The target was a GrpB family protein from Microbacterium, or possibly one domain of it. The binding site ran along one face of a helix, through the loop that follows, and onto the start of a strand.

Target sequence: MASDERVTLVASEHEAWARKAAEMAVEILEHLPNAKIEHIGSTSVPGLPAKPVVDLAVGMVADEIMLAGRELARLGFDLEGKRADHAWLSYPDRSARLFVIHIFEFQGEEWNKRLRFRDILLTNEESREKYLAVEREAAALADGWGEYTRAKSSVVSEILANDSFDRTC

The starting binder was a nanobody (VHH) of 117 residues: QVQLVESGGGLVQAGGSLRLSCAASGITDGDYSMAWYRQDPGKQRALVARILIDGTIKYDDSVKGRFTISRDNAKNTVHLQMNSLKPEDTAVYYCNAIIRFEFQAYWGQGTQVTVSS

Predicted starting complex, target first:
Amino acid sequence: MASDERVTLVASEHEAWARKAAEMAVEILEHLPNAKIEHIGSTSVPGLPAKPVVDLAVGMVADEIMLAGRELARLGFDLEGKRADHAWLSYPDRSARLFVIHIFEFQGEEWNKRLRFRDILLTNEESREKYLAVEREAAALADGWGEYTRAKSSVVSEILANDSFDRTC
Amino acid sequence: QVQLVESGGGLVQAGGSLRLSCAASGITDGDYSMAWYRQDPGKQRALVARILIDGTIKYDDSVKGRFTISRDNAKNTVHLQMNSLKPEDTAVYYCNAIIRFEFQAYWGQGTQVTVSS
């Protein structure tokens, strides 16, 4: 089980990852037709080395988040966790993740954070390089599952806090 | 801008037939899936029939053998032939489309089907 804690980054395959994201989005929309979906995370950023796991944000009305998670679970997704404002699933399952599906309130706090972070990485090379450096360093720490998660959370927060473009006209 | 316009609803006696049509405009390029949903008062919309992007057709069990979905790709139109109608088929019917790479679904305004006993 410790083998799933090691992060291995690969060179960008962004076009292939975008195609996979679009195909999965169609599958989700056929069962959750009121959802809004975004390709998020490192695989959504062209040229960025990443863990080859496609992250999708699925935006729902807040009180439908749990129902949506159960519907995807009924279809064979692995419902890994849930909170009142967030459900997340892996496909095909958490032992061999090809996708992670995050269900949030559409235009809620977590939805907005994920999209804003992606948009910063799309447009800001310094932030992209800083994030990649942290990811590479964290991947070298084989025993650091909690340390890796904390390091990523810290750099994400720092990048979001330093972006003042949305606060100026 | 994608627009879906339904037609063909109305009042029919049990045992009768109706043909619903949905014309899609604003679809420029790309593969898409089209479907019919129904909505009963106070309930969520429920799938009736769908043609998947790869052409596979799916039906709700309650309409199999009575309803046939078909599409005319040249005109971007989907049809629902509704035969052997029952009073429980009474609902508002909505056209739905999913376009590859657009990451959301599109809906028509709905057409009323009423089946009298």

All structures and binding effects described here came from prediction, and none was measured. Residues are numbered sequentially along each chain, without an antibody numbering scheme.

In the starting model, the binder's CDR3 covered much of the site, with I98, R100, F101 and F103 along the target helix and F103 also reaching the strand. From CDR2, R50 and L52 lay against target E30, and I53 against target V26. The binder's A105 and its framework residues Y37 and W107 gathered around P33 in the target loop. Each variant was built on the running best, initially this starting design, and compared with it.

## Variant 1: A105M

Binder A105, in CDR3, rested against target P33. Replacing it with methionine was predicted to diminish binding sharply, and the substitution was dropped. No reliable bound arrangement emerged, so the cause is an inference: a long side chain may not fit where a methyl group sat against the proline ring.

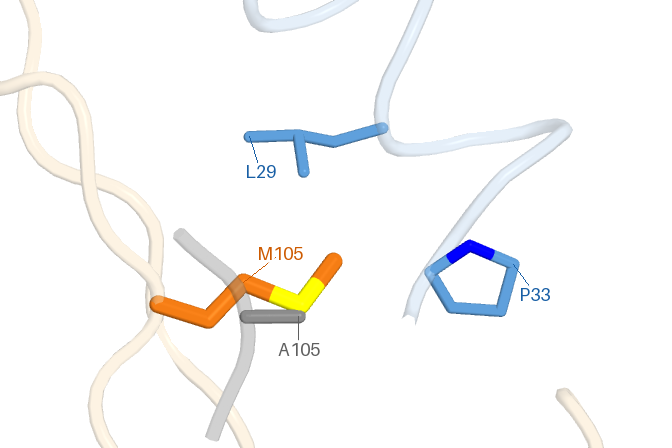
A105M beside target L29 and P33, with the old side chain in gray, the new one in orange and target residues in blue. Only one of the repeated predictions is pictured each time, with dashes for its possible hydrogen bonds; the text counts only contacts that most of the models share.

## Variant 2: I57L and F103Y

Binder I57, in CDR2, had no lasting contact with the target. F103 touched target A21, A22, A25 and I37, and shared a backbone hydrogen bond with I37. With both substitutions, predicted binding was essentially unchanged, and neither was kept. L57 stayed out of the interface, while Y103 held on to target A22, A25 and I37 but lost A21 and the hydrogen bond. Retaining an aromatic ring probably preserved most of the useful packing.

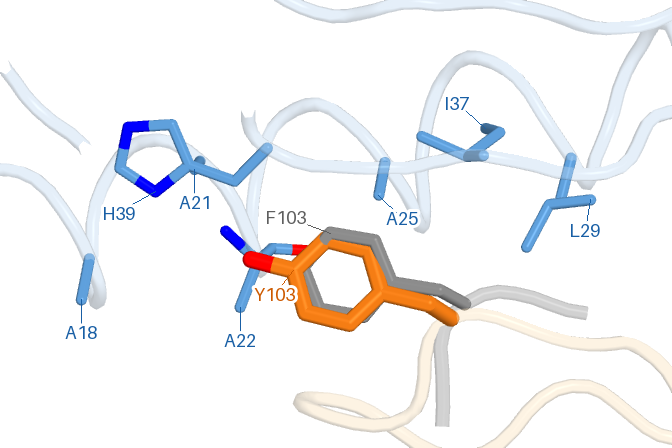
F103Y among target residues including A21, A22, A25 and I37.

## Variant 3: A105T

The binder's alanine next to target P33 now became threonine. The modelled interaction got much weaker, so alanine stayed. This variant could not be placed on the target with confidence. Threonine is only modestly larger, but it is branched and polar; together with methionine, it suggests a snug spot suited to a very small side chain.

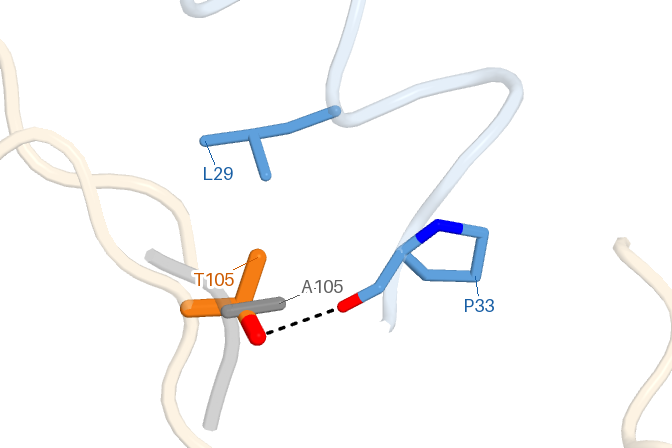
A105T with target L29 and P33.

## Variant 4: L52G and T56R

Both substitutions fell in CDR2, where L52 leaned on target E30 and T56 made no consistent contact. Together they were predicted to boost binding greatly, and the variant became the running best.

G52 only grazed E30, and R56 found no regular partner, so the contacts do not explain the gain. Removing a greasy side chain from beside a carboxylate may have helped, as may adding positive charge near an acidic helix. Neither substitution was tried alone, so neither can take the credit.

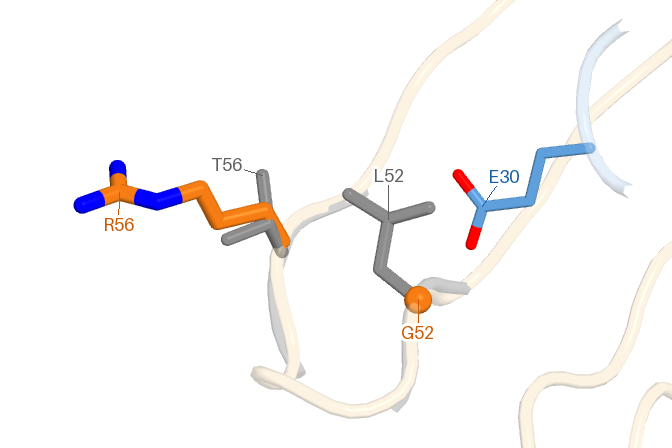
L52G and T56R shown with target E30.

## Variant 5: R50H and G52W

Binder R50 lay against target E30, which G52 just brushed. Putting histidine and tryptophan at these positions made the modelled interaction far weaker, and both were discarded. There was no dependable pose to inspect. Histidine lacks arginine's reach and is usually uncharged, and tryptophan could crowd the glutamate, but their effects cannot be separated here.

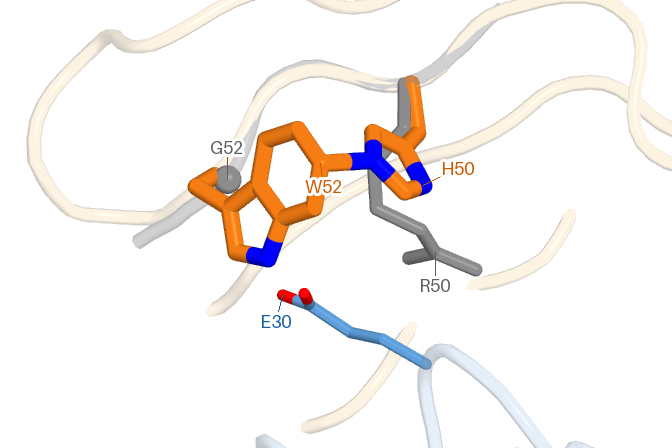
R50H and G52W near target E30, with the variant laid onto the earlier design's pose.

## Variant 6: M34A

Binder M34, in CDR1, had no sustained contact with the target. Trimming it to alanine was predicted to boost binding, and M34A joined L52G and T56R in the running best.

A34 did not engage the target either, but its binder neighbour S33 gained a hydrogen bond to target E30. This methionine usually points into a nanobody's core, so shrinking it may have let CDR1 settle with the serine hydroxyl facing the carboxylate.

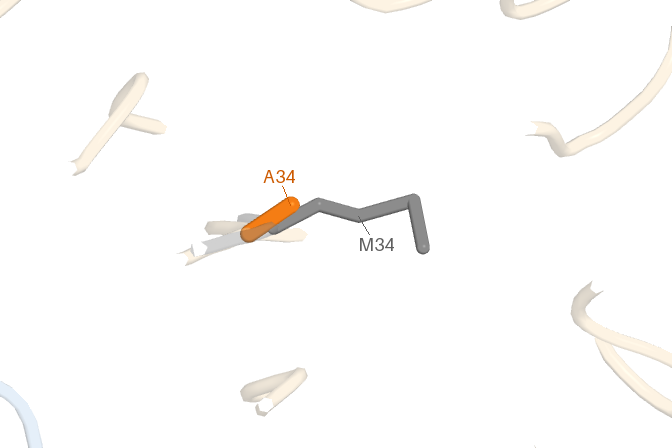
M34A in the binder, with no target residue close enough to be drawn.

## Variant 7: K58R and F101P

In CDR2, K58 made glancing contact with target H31, while F101 in CDR3 lay across target R19 and A22. The double substitution was predicted to diminish binding severely and was not kept.

The binder shifted on the target. R58 and R50 formed salt bridges with target E30, and R50 also met V26, but P101 only skimmed target I37 and E38. Binder S33 lost its hydrogen bond to E30, I98 came away from the same residue, and Y37 left target P33. Binder D54 also moved close to the like charge of target E23. The new salt bridges apparently could not make up for all this, which may have begun with proline removing an aromatic ring and constraining the loop.

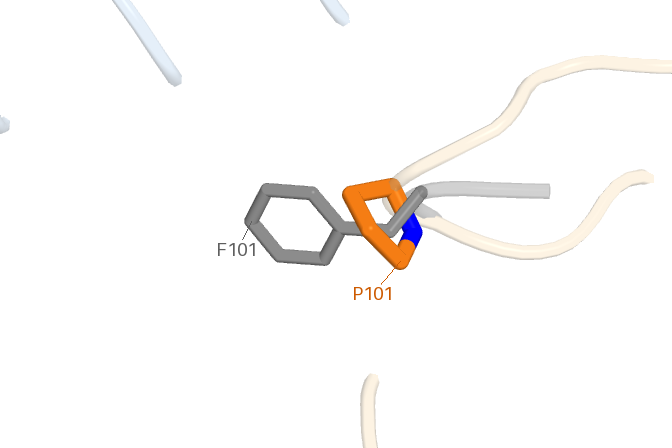
F101P with the old binder laid onto the new pose and no target residue near enough to draw.

## Variant 8: F101R and Q104L

This pair replaced binder F101, which covered target R19 and A22, and Q104, which lightly touched target L29, A35 and K36. A much weaker modelled interaction resulted, leaving the running best as it was. The prediction did not settle on a convincing complex. An arginine at 101 might be repelled by target R19, although losing the polar glutamine could also have mattered.

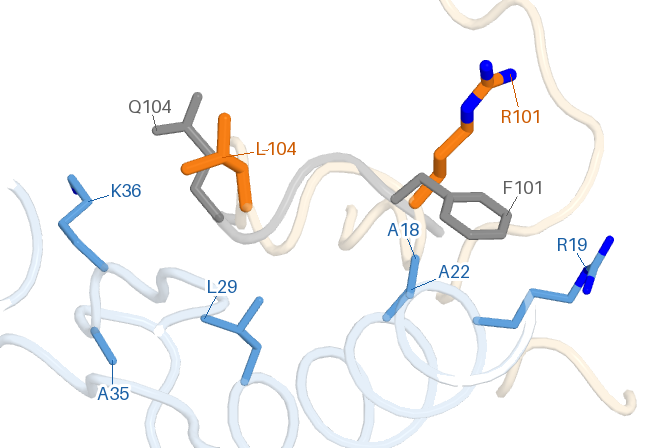
F101R and Q104L laid onto the earlier design's pose, near target residues including R19, A22, A35 and K36.

## Variant 9: F103Y

Tyrosine was now tried alone in place of binder F103, whose ring sat on target A21, A22, A25 and I37. Predicted binding hardly moved, and phenylalanine was retained. Y103 lost contact with A21 but kept the others, along with the backbone hydrogen bond to I37. The extra hydroxyl seemed to be tolerated without adding anything.

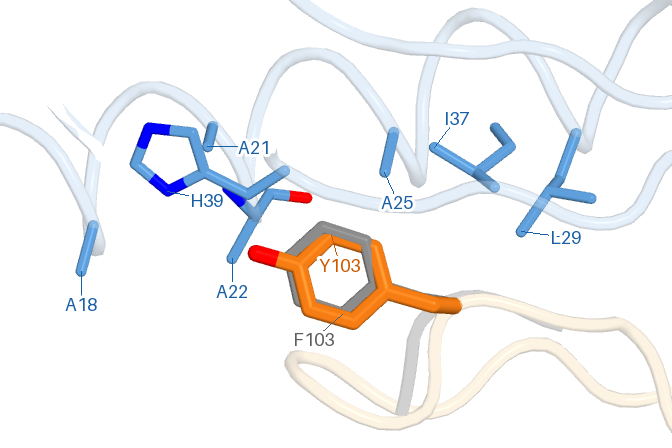
F103Y and the surrounding target residues, including A21, A22, A25 and I37.

## Variant 10: F101L and F103I

Two CDR3 phenylalanines became aliphatic at once: F101, over target R19 and A22, and F103, over target A21, A22, A25 and I37. The modelled interaction weakened dramatically, and both rings were kept. No trustworthy binding geometry was found. Alanines make a low, nonpolar surface on a helix, which broad rings may cover better than smaller branched side chains, though either substitution could have caused the loss.

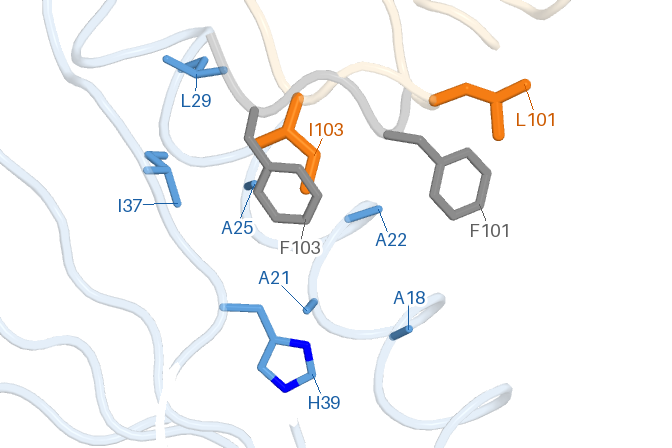
F101L and F103I with target residues including A21, A22, A25 and I37.

## Variant 11: R100L

Binder R100, in CDR3, formed a salt bridge with target E23. With leucine in its place the modelled interaction got stronger, and R100L was carried forward into the running best.

L100 nestled against target A22 and E23. An exposed salt bridge often contributes little, because both charges are already well solvated by water. Leucine probably gained more by covering the alanine and the nonpolar stem of the glutamate.

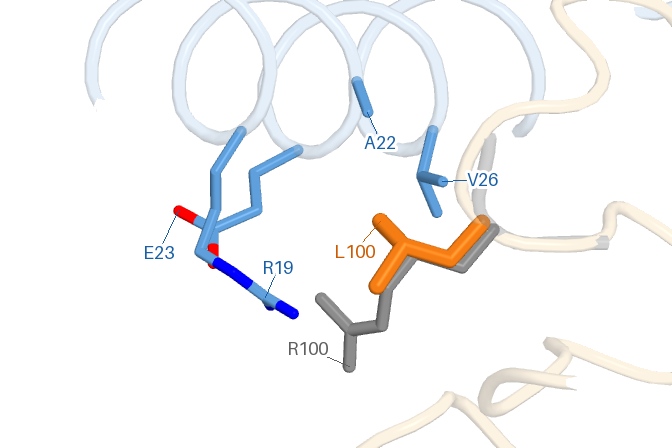
R100L beside target R19, A22, E23 and V26.

## Variant 12: F103Y

With L100 in place, tyrosine again replaced binder F103, which still contacted target A21, A22, A25 and I37. The modelled interaction held level, so the substitution was not adopted. Y103 kept these contacts and the backbone bond to I37, and added a hydrogen bond to the backbone of target A22. That bond may only have repaid the cost of taking the hydroxyl out of water.

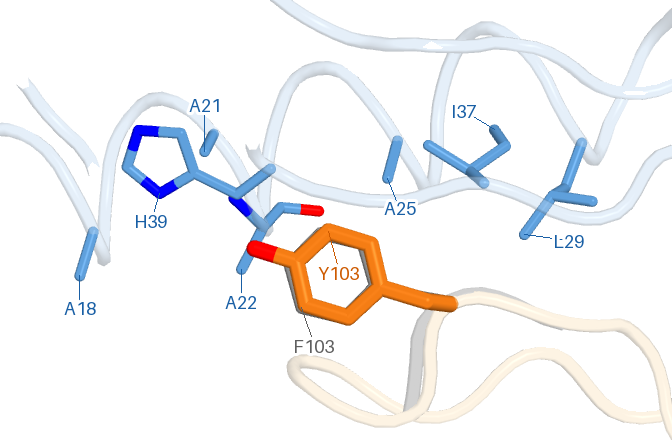
F103Y against target residues including A21, A22, A25 and I37.

## Variant 13: F103W

Tryptophan came next at binder position 103, where phenylalanine spanned target A21, A22, A25 and I37. There was no appreciable change in predicted binding, and F103 remained. W103 preserved the existing contacts and reached target H39, while binder Q104 gained packing against target K36. The patch appeared to have room for a larger ring without rewarding it.

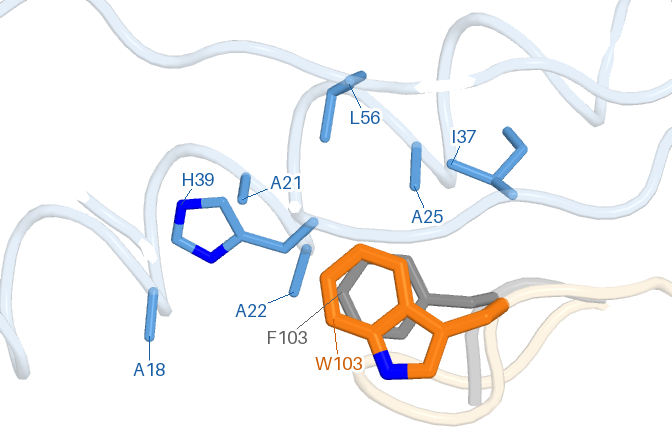
F103W with target residues including A21, A22, A25, I37 and H39.

## Variant 14: R50I

Binder R50, the CDR2 arginine alongside target E30, was changed to isoleucine. This was predicted to diminish binding substantially, and arginine stayed. I50 still touched E30, so the contacts alone do not account for the drop. A plausible reading is that positive charge near this glutamate mattered even without a salt bridge, which would also fit the earlier variant containing R50H.

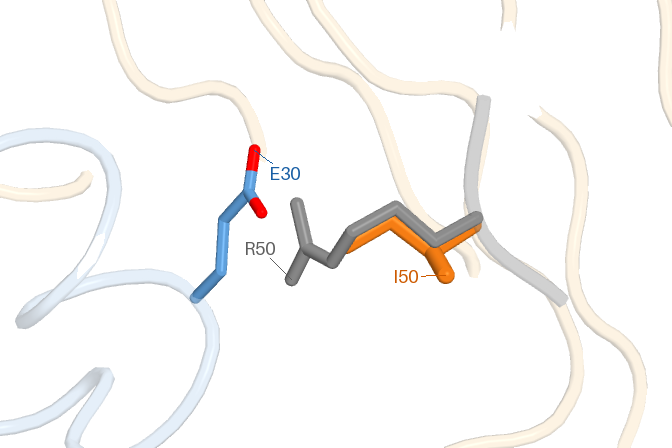
R50I next to target E30.

## Variant 15: Q104W

In the running best, Q104 of CDR3 now made a hydrogen bond to target K36. Exchanging it for tryptophan left the modelled interaction much weaker, and the variant was set aside. W104 lay against K36, but the hydrogen bond was gone. Glutamine's side chain can accept a hydrogen bond from lysine, and a bulky indole was probably a poor replacement for that polar pairing.

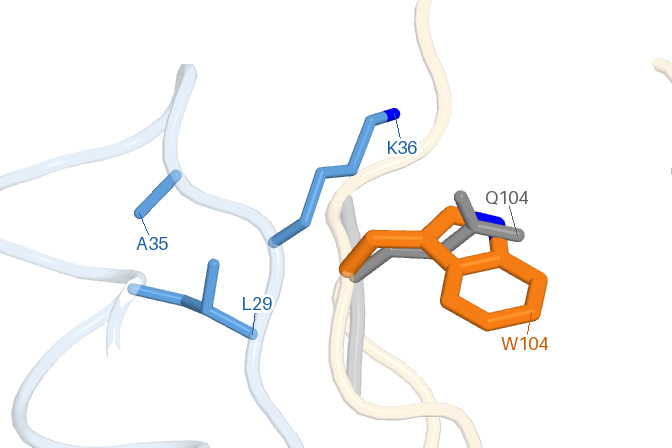
Q104W near target L29, A35 and K36.

## Variant 16: I98W

Binder I98, in CDR3, sat among V26, L29 and E30 of the target helix. Tryptophan here was predicted to diminish binding by a wide margin and was not retained.

The binder moved, bringing W98 onto target A25, V26 and L29. Binder D31 gained a salt bridge with target R19, and binder Q44 met target P33. Meanwhile, binder S33 traded its hydrogen bond to E30 for contact with target V26, I53 lost V26, and L100 lost target A22. The large ring likely did not fit the original space and pushed its neighbours out of position.

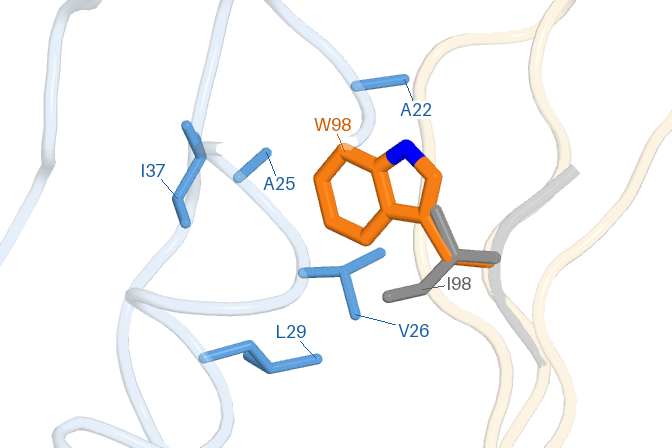
I98W with target A22, A25, V26, L29 and I37, the old binder laid onto the new pose.

## Variant 17: L100V

Binder L100, in contact with target A22 and E23, was shortened to valine. The modelled interaction got weaker, so leucine was kept. V100 made only faint contact with target R19, A22 and V26. Being nonpolar was apparently not enough at this position: the side chain also needed the length to reach the helix.

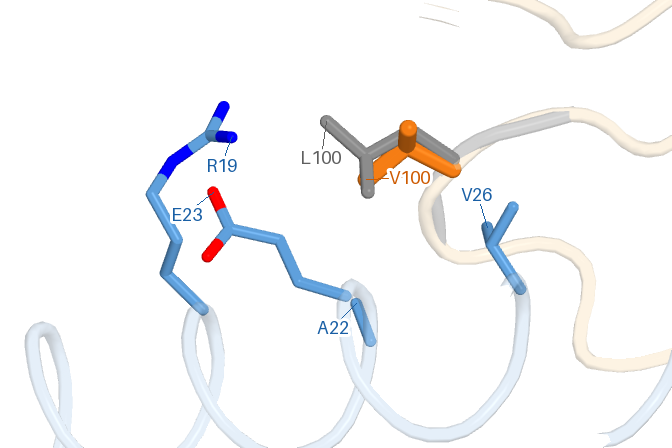
L100V beside target R19, A22, E23 and V26.

## The overall best design

The best design was variant 11, carrying M34A, L52G, T56R and R100L. It was predicted to bind far better than the starting nanobody, and its interface was modelled with confidence.

Final sequence: QVQLVESGGGLVQAGGSLRLSCAASGITDGDYSAAWYRQDPGKQRALVARIGIDGRIKYDDSVKGRFTISRDNAKNTVHLQMNSLKPEDTAVYYCNAIILFEFQAYWGQGTQVTVSS

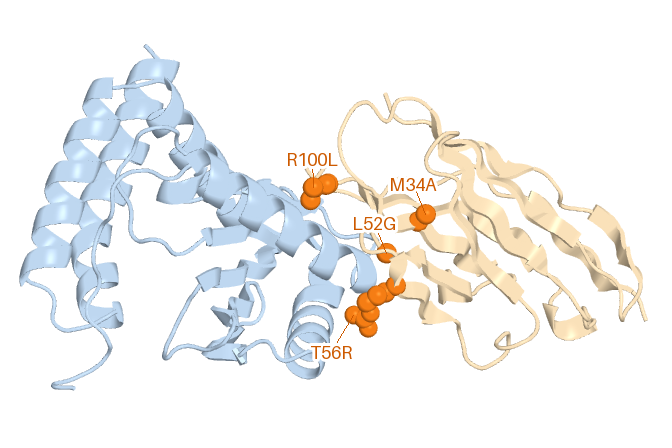
The whole final complex, with the target in pale blue, the binder in pale orange and the side chains that differ from the start as orange spheres.

## What this target wants from a binder

Along the target helix, the predictions favored nonpolar CDR3 side chains of well-matched size. That meant isoleucine at binder position 98 against target V26, L29 and E30, and leucine, over arginine or valine, at 100 against A22 and E23. Binder position 103 accepted phenylalanine, tyrosine or tryptophan about equally over the target's alanine patch and I37. F101 looks worth keeping, although it was only ever changed alongside another residue.

Around target E30, the predictions favored arginine at binder position 50 and a hydrogen bond from S33, which appeared with M34A. Glycine at 52 and arginine at 56 were favored as a pair. At the loop and strand, the preferred binder kept a small A105 against target P33, supported by Y37 and W107, which were never varied, and a polar Q104 facing target K36.

The models argued against larger residues at binder position 105, tryptophan at 98 or 104, removing the charge at 50, and giving up the rings at 101 and 103 together. They also gave little reason to chase extra salt bridges: variants that gained them while shifting the binder away from its established contacts were predicted to bind far more weakly.